The starting design is a 115-residue nanobody modelled against a largely helical face of GrpB, a glutamate-rich protein from Bacilli. All structures and binding effects described here are computed, and none has been measured.

Target sequence: MTRKITVVPPQKSWAKQYEQEKIRLKEIFTRQIIDIHHIGSTAIKNCQSKPVIDILLVVKEIQSVDMHNQEMQKNGYECLGENGISGRRFFSKGGDNRSHHLHVFQEGNPEIHRHLLFRNFMNSHLEEAIAYSQLKVELANKFAYDAESYSVGKDEFIKNIDQKAQKWYDKIR

Starting nanobody: QLQLVESGGGLVQAGGSMRLSCAASRNIINYGMGWHRQAPGKQRELVAKIIYGSPRYADSVKGRFTISRDNTKNTVYLQMNSLKVEDTAVYYCAAISIYTFELYWGQGTQVTVSS

In silico complex, binder last:
């Protein structure tokens, strides 16, 4: 059964949901954690999104994450391995009622900077956040039951934003 | 709080070489590192930066300057070759946290290139 794609206005509860899950994740991963961040569209002001909390977790050694798979499962996560991105561990919570995605990377992985840069750029550029929000609303209406087309529809915009964000980073650094 | 201390500056003749060092007070693996310079009466400008082993350079120094980092020594280097009088400036080490985007500066070291 294909899930309906629902894009909703920003919710104040998203920050609280992130903070609550952060506490649980710190208890699971303990001393492996270098840092943890709220990322993705639910971490961007003025941006509509699917109500799924994306979390970036930075660890010392990525292979050590696999030792926590049973504990993650006890906490409602499905363990999906790399799930298409080499060097990542990806976890999804909530099954068909998806609530959280966890992206785990080893310190030094360039994906960490890319995710944080995207979030910070979008939170500093209202016009881009609004454009992304509008694009997602249009795609959700067009591809309500076609997650692949929805995701593909965002790719060129995201690529363009990553390029702009890198130029922005270079200027102020 | 991250502290940065530059060394290696001084007087050098045009066409010469000089290596600057920047010692960090703690591990720099989670920082983007860079060098900036400020000539008298001018704005501070980027010279070189390096994040995750990927260096980038200002056009004015490409092919002449090389940034490198040694994470085991918490040190960043700027190798400056084929120096020109217009390279005369105070050179500052900079670090930016990958996680917080907090920016840290060293005290600067004078490089003077004589004709």
């Amino acid at each position: 059964m294909t899930r309906k794609i629902t894009v909703v206005p920003p919710q104040k509860s998203w920050a609280k949901q992130y903070e609550q899950e952060k506490i649980r994740l710190k208890e699971i991963f303990t001393r492996q954690i270098i840092d943890i961040h709220h990322i993705g569209s639910t971490a961007i002001k003025n941006c509509q999104s699917k109500p799924v909390i994306d979390i970036l977790l930075v660890v010392k050694e990525i292979q050590s994450v696999d030792m926590h798979n049973q504990e993650m499962q006890k906490n409602g996560y499905e363990c999906l391995g790399e799930n298409g991105i080499s060097g990542r561990r990806f976890f999804s919570k909530g099954g068909d009622n998806r609530s959280h995605h966890l992206h785990v990377f080893q310190e030094g992985n360039p994906e960490i900077h890319r995710h944080l840069l995207f979030r910070n750029f979008m939170n500093s550029h209202l016009e881009e956040a609004i454009a992304y929000s509008q694009l997602k609303v249009e795609l959700a209406n067009k591809f309500a039951y076609d997650a692949e087309s929805y995701s593909v529809g965002k790719d060129e915009f995201i690529k363009n934003i990553d390029q702009k964000a890198q130029k922005w980073y270079d200027k102020i650094r | 709080q991250l502290q940065l201390v530059e060394s290696g500056g001084g007087l050098v003749q045009a066409g010469g070489s000089m290596r600057l060092s920047c010692a960090a007070s703690r591990n720099i693996i989670n920082y983007g590192m860079g060098w900036h310079r400020q000539a008298p009466g001018k704005q501070r400008e980027l010279v070189a930066k390096i994040i995750y082993g990927s260096p980038r350079y200002a056009d004015s120094v490409k092919g002449r300057f090389t940034i490198s980092r040694d994470n085991t020594k918490n040190t960043v280097y700027l190798q400056m070759n084929s120096l020109k009088v217009e390279d005369t400036a105070v050179y500052y080490c900079a670090a930016i946290s990958i996680y917080t985007f907090e920016l840290y500066w060293g005290q600067g070291t004078q490089v003077t290139v004589s004709s």

Residues are numbered sequentially along each chain, without an antibody scheme. In the binder's CDR3, I96 rests against target Y169 and R173, I98 against target H113, and F101 against target L116, L117, N120 and Y169. Binder Y99 reaches a patch made of target I34, D35, H37 and V58, on strands, and helical I112. In CDR2, I51 also meets target H113, Y52 lies along target G108, N109 and P110, and K49 and R56 form salt bridges with target D170. In CDR1, I29 touches target E107 and N30 hydrogen-bonds to it, while framework H36 hydrogen-bonds to the backbone of target R173. Each step mutates the baseline, meaning the best binder so far.

Step 1 combines I29N and K49W, and versus the baseline this variant is predicted to be the weaker binder. It cannot be placed reliably on the target, so its contacts are unknown. Tryptophan cannot keep the lysine's salt bridge to target D170, and asparagine puts a polar amide where isoleucine touches target E107. Either change could be responsible.

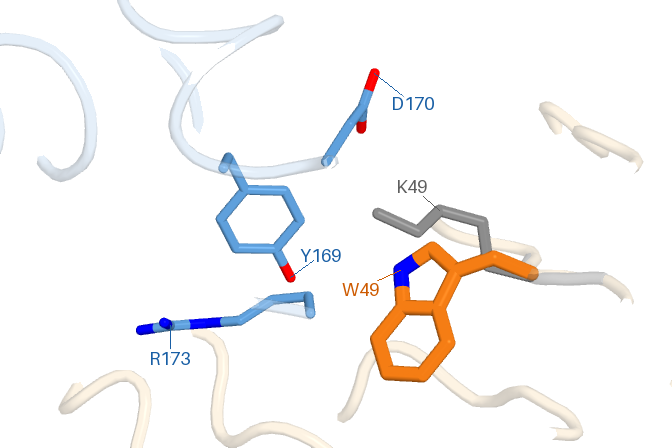
K49W, overlaid on the baseline pose near target Y169, D170 and R173, with the old side chain in gray, the new one in orange and target residues in blue. These views use one predicted model apiece and draw its polar contacts as dashes; the text goes by what most predictions agree on, which may be fewer bonds.

In step 2, I29L is expected to impair binding. The isoleucine lies against target E107, but the variant has no dependable pose. Since both side chains are equally large and nonpolar, the position of the branch may matter, either for that contact or for the shape of CDR1.

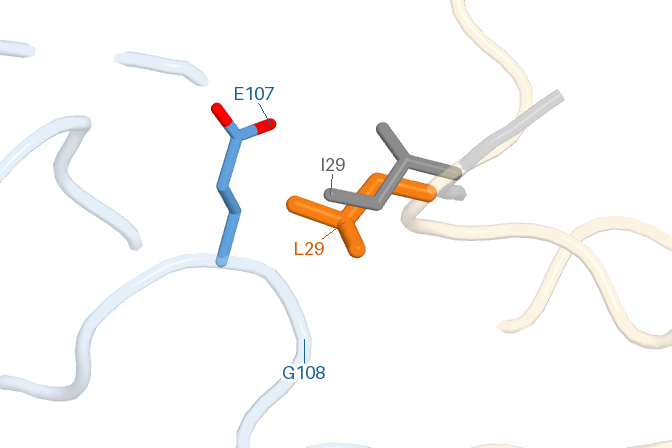
I29L beside target E107 and G108.

Step 3 introduces I96Q and Y99I, and the binder is now predicted to bind the target less readily. No trustworthy arrangement of the complex emerges. Glutamine brings a polar group to the nonpolar contact with target Y169, and isoleucine removes the ring from the patch around target V58. Both are plausible costs, but they cannot be separated.

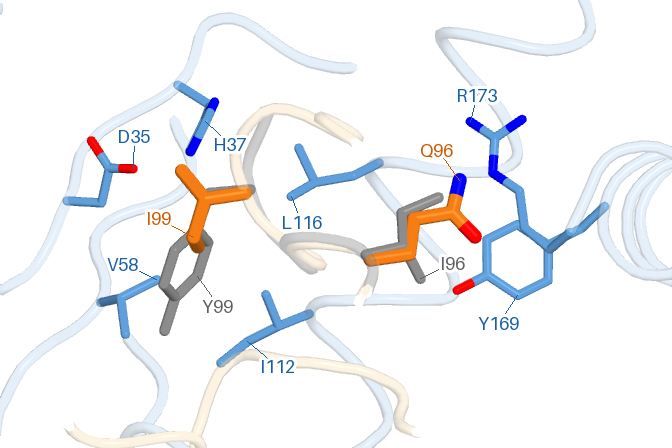
Y99I and I96Q, overlaid on the baseline pose, with target D35, H37, V58, I112, L116, Y169 and R173.

In step 4, I98L makes the binder inferior to the baseline in predicted binding to the target. Binder I98 rests on target H113, and where the leucine would sit is uncertain. Isoleucine branches next to the backbone, which may suit the histidine ring or the CDR3 conformation better.

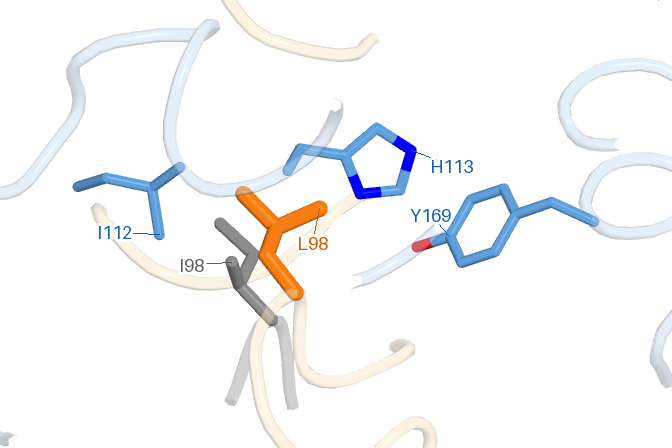
I98L with target I112, H113 and Y169.

Step 5 pairs Y52L with I96Y, and the complex is expected to be looser than with the baseline. Its geometry is unresolved. Leucine may cover the target's G108 to P110 stretch less well than a flat ring does, and tyrosine may be too bulky for the space beside target Y169 and R173.

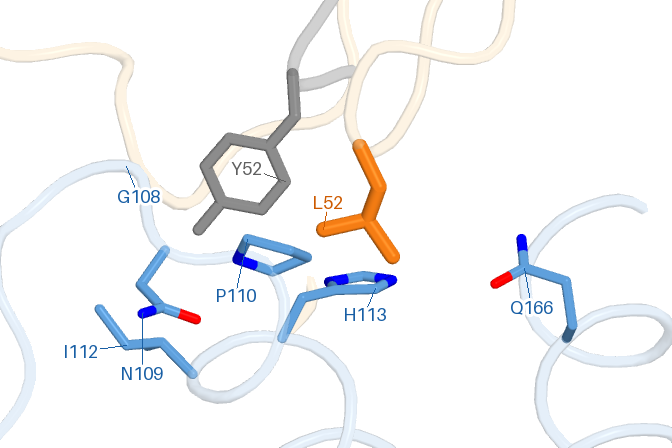
Y52L with target G108, N109, P110, I112, H113 and Q166.

In step 6, Y99W is predicted to leave the binder holding the target less tightly. The tyrosine sits among target I34, D35, H37, V58 and I112, whereas the tryptophan variant finds no convincing placement. One reading is that this patch cannot easily accommodate a fused double ring.

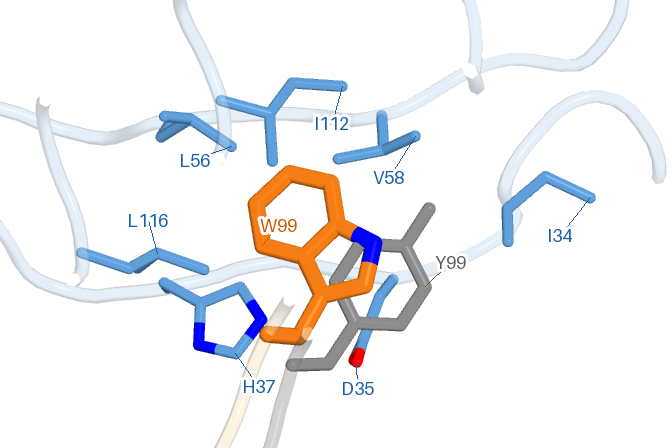
Y99W, overlaid on the baseline pose, among target I34, D35, H37, L56, V58, I112 and L116.

Step 7 makes Y99F, and versus the baseline this variant is predicted to be the stronger binder by a wide margin. Phenylalanine keeps the contacts with target I34, D35, V58 and I112 and gives up the one with H37. Elsewhere, binder Y52 and F101 both gain contact with target H113. The mutation removes only a hydroxyl, a group that is costly to bury without a hydrogen-bond partner. The plain ring may therefore settle better against the nonpolar side chains of the patch and let its neighbours close in. Y99F joins the baseline.

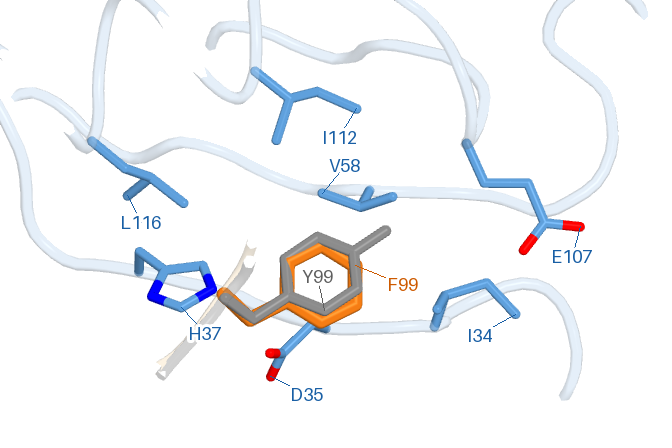
Y99F among target I34, D35, H37, V58, E107, I112 and L116.

In step 8, I51R with F101L is expected to impair binding severely. In the baseline, binder I51 touches target H113, while F101 spans target H113, L117, N120 and Y169 and hydrogen-bonds through its backbone to target R173. The variant cannot be positioned with confidence. A long, charged arginine may fit poorly beside the histidine, and leucine may underfill the phenylalanine's site, though neither is tested alone.

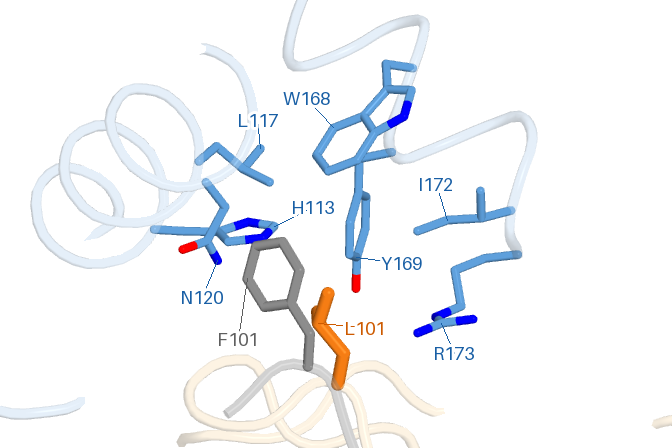
F101L with target H113, L117, N120, W168, Y169, I172 and R173.

Step 9 introduces F99G and F101Y, and the binder is now expected to bind far less readily. No reliable pose is available. Glycine removes the whole side chain from the patch around target I34 and V58 and makes CDR3 more flexible. That could be enough to explain the loss, so the effect of the added hydroxyl at binder position 101 remains unknown.

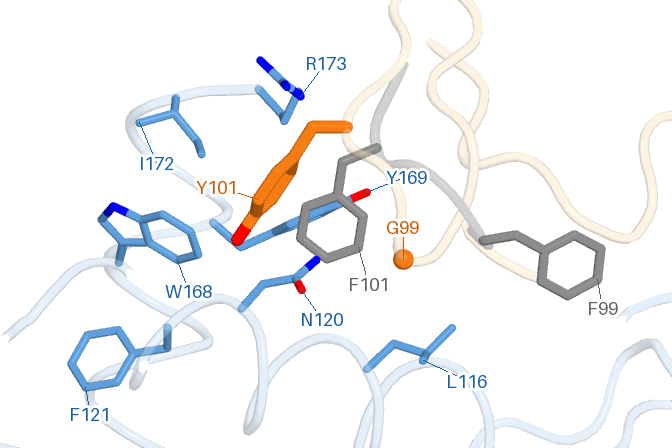
The F101Y and F99G variant, overlaid on the baseline pose, with target L116, N120, F121, W168, Y169, I172 and R173.

In step 10, N30W is predicted to make the design a far poorer binder than the baseline. The small amide that hydrogen-bonds to target E107 gives way to a bulky indole, and the placement of the binder becomes uncertain. Loss of that bond, crowding at the target loop, or both could be the cause.

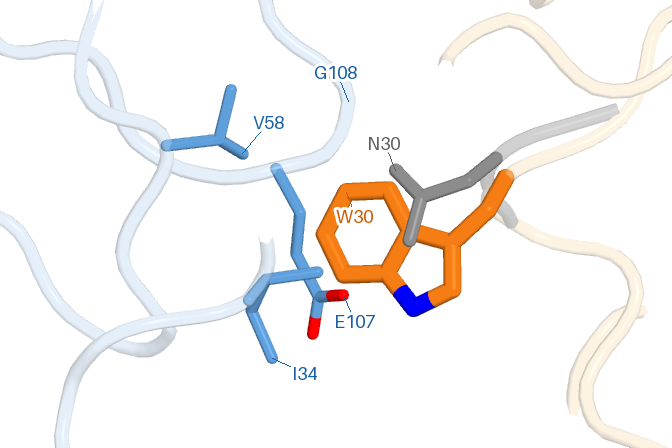
N30W, overlaid on the baseline pose, near target I34, V58, E107 and G108.

Step 11 makes I96V, and the complex is computed to be tighter than with the baseline. Valine is one carbon smaller but still touches target Y169 and R173. Binder L103 now reaches target R173 as well, while binder I29 loses a contact with target G108. The smaller branched side chain may allow CDR3 to sit more snugly around the target's terminal arginine. I96V is carried forward with Y99F.

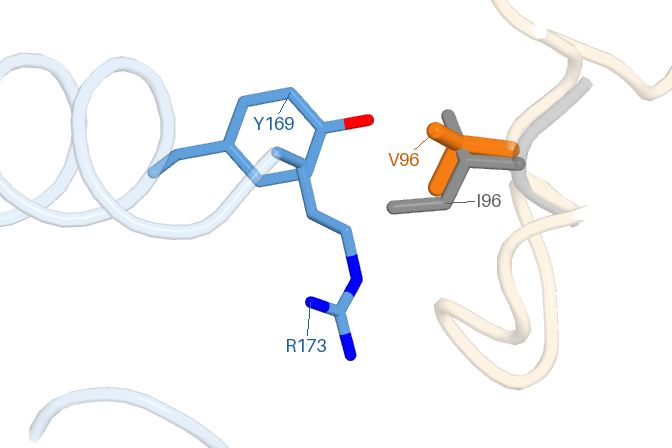
I96V against target Y169 and R173.

Step 12 applies I98L to this newer baseline, and it is expected to leave the binder holding the target much less tightly. Leucine still touches target H113, but binder I51 and F101 both lose that histidine, and L103 loses target R173. New contacts, from binder I51 to target Y169 and from binder F99 to target H37, evidently do not compensate. Together with step 4, this suggests that the shape of I98 helps arrange the surrounding side chains. A residue can keep its own contact and still disturb those of its neighbours.

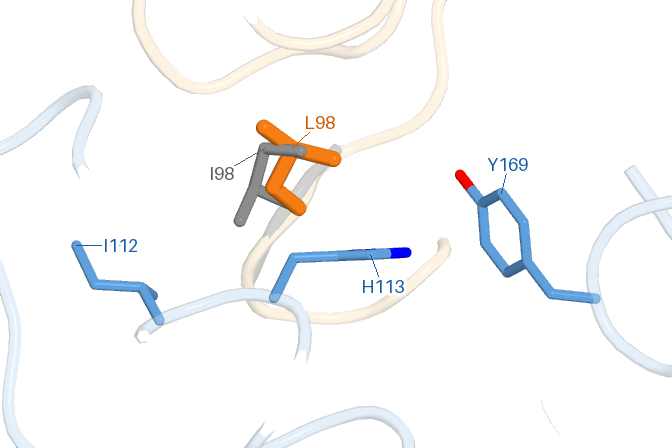
I98L beside target I112, H113 and Y169.

Step 13 combines R56H and L103E, and versus the baseline this variant is modelled as the weaker binder. Binder E103 stays against target R173 and adds a salt bridge to it. Binder H56, shorter than arginine and mostly uncharged, loses the bridge to target D170 and makes no lasting contact with the target. The new ion pair may be worth less than the old one, or the glutamate may carry its own cost in shedding water.

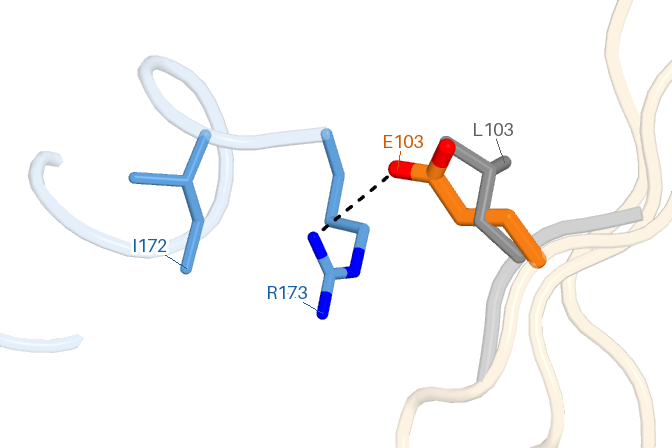
L103E beside target I172 and R173.

In step 14, I51L with L103I is predicted to improve binding. Each residue keeps its partner, binder L51 on target H113 and binder I103 on target R173, and binder I29 regains target G108. Both mutations move a branch without altering size or polarity, so a finer steric fit is plausible. The contacts say little more, and neither mutation can be credited alone. Both enter the baseline.

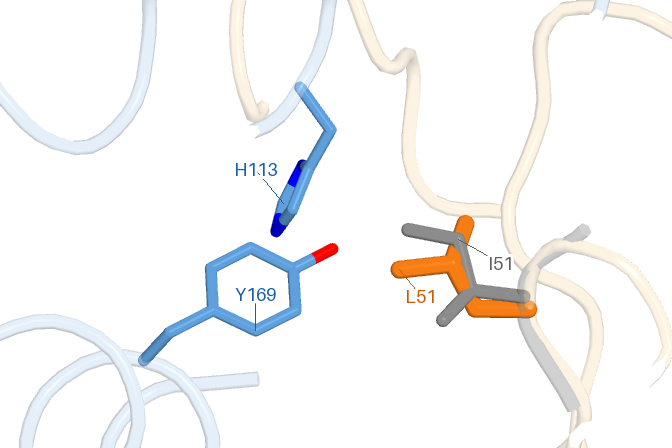
I51L with target H113 and Y169.

Step 15 introduces K49N, and the binder is now predicted to bind the target less readily. The lysine forms a salt bridge with target D170 and a hydrogen bond to the backbone of target R173, whereas the shorter, neutral asparagine only grazes D170. Binder R56 picks up a contact with target Q166, which apparently does not make up for the lost charge and reach.

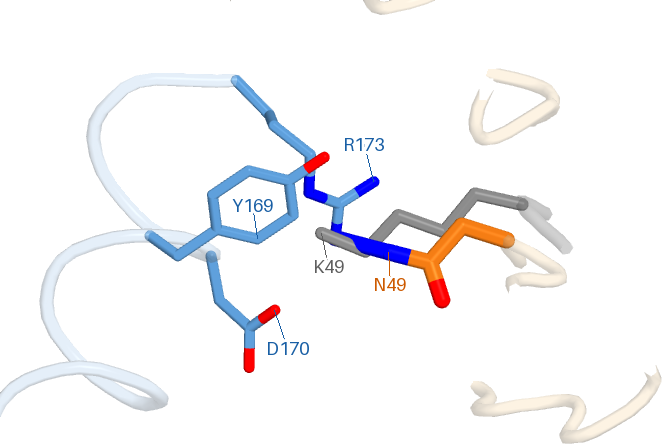
K49N near target Y169, D170 and R173.

In step 16, Y52N with F101W puts the binder on par with the baseline in predicted binding. Binder Y52 covers target G108, N109, P110 and H113 and hydrogen-bonds to the N109 backbone, but asparagine retains only P110. Binder W101 gives up target H113, adds W168 and I172, and keeps the phenylalanine's other contacts. Binder K49 also gains a hydrogen bond to the backbone of target D170. A gain at one site may offset a loss at the other, although the pair does not establish this. The baseline is unchanged.

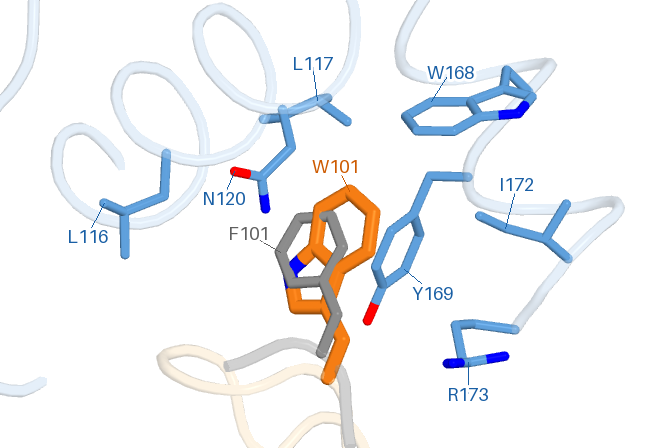
F101W among target L116, L117, N120, W168, Y169, I172 and R173.

The best design overall is that of step 14, carrying I51L, I96V, Y99F and L103I. It is predicted to bind far better than the starting nanobody, and its interface is modelled with confidence.

Final nanobody: QLQLVESGGGLVQAGGSMRLSCAASRNIINYGMGWHRQAPGKQRELVAKILYGSPRYADSVKGRFTISRDNTKNTVYLQMNSLKVEDTAVYYCAAVSIFTFEIYWGQGTQVTVSS

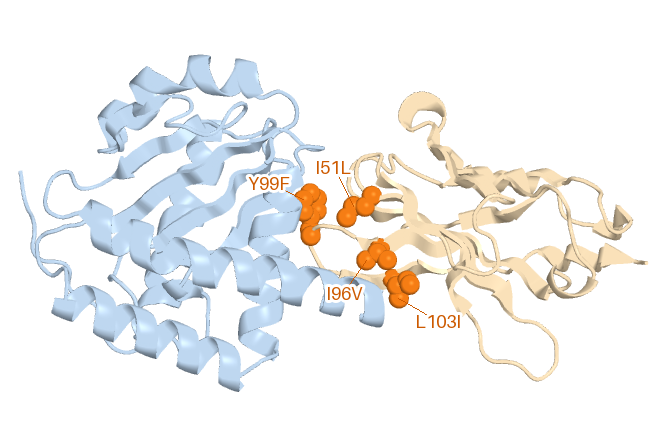
The whole final complex, with the target in pale blue, the binder in pale orange and the side chains that differ from the start as orange spheres.

The predictions favor a binder with closely fitted nonpolar side chains in CDR3, supported by polar contacts from the other loops. The clearest preference is for phenylalanine at binder position 99, against target I34, V58 and I112, over both tyrosine and tryptophan. Around target H113, they favor isoleucine at binder position 98 and an aliphatic residue at 51. Beside target Y169 and R173, they favor a compact valine at binder position 96, with an aliphatic residue nearby at 103. Binder L51 and I103 are supported only as a pair. The rings of binder Y52 and F101 make broad contacts, and tryptophan at 101 appears tolerable, at least alongside N52.

Among the polar contacts, the predictions favor long, positively charged side chains at binder positions 49 and 56, facing target D170, with the more direct evidence for K49. They also favor keeping the small hydrogen-bonding N30 opposite target E107. The single changes to avoid in the binder are tryptophan at 30 or 99, a short neutral residue at 49, and leucine in place of isoleucine at 29 or 98, however conservative that exchange looks.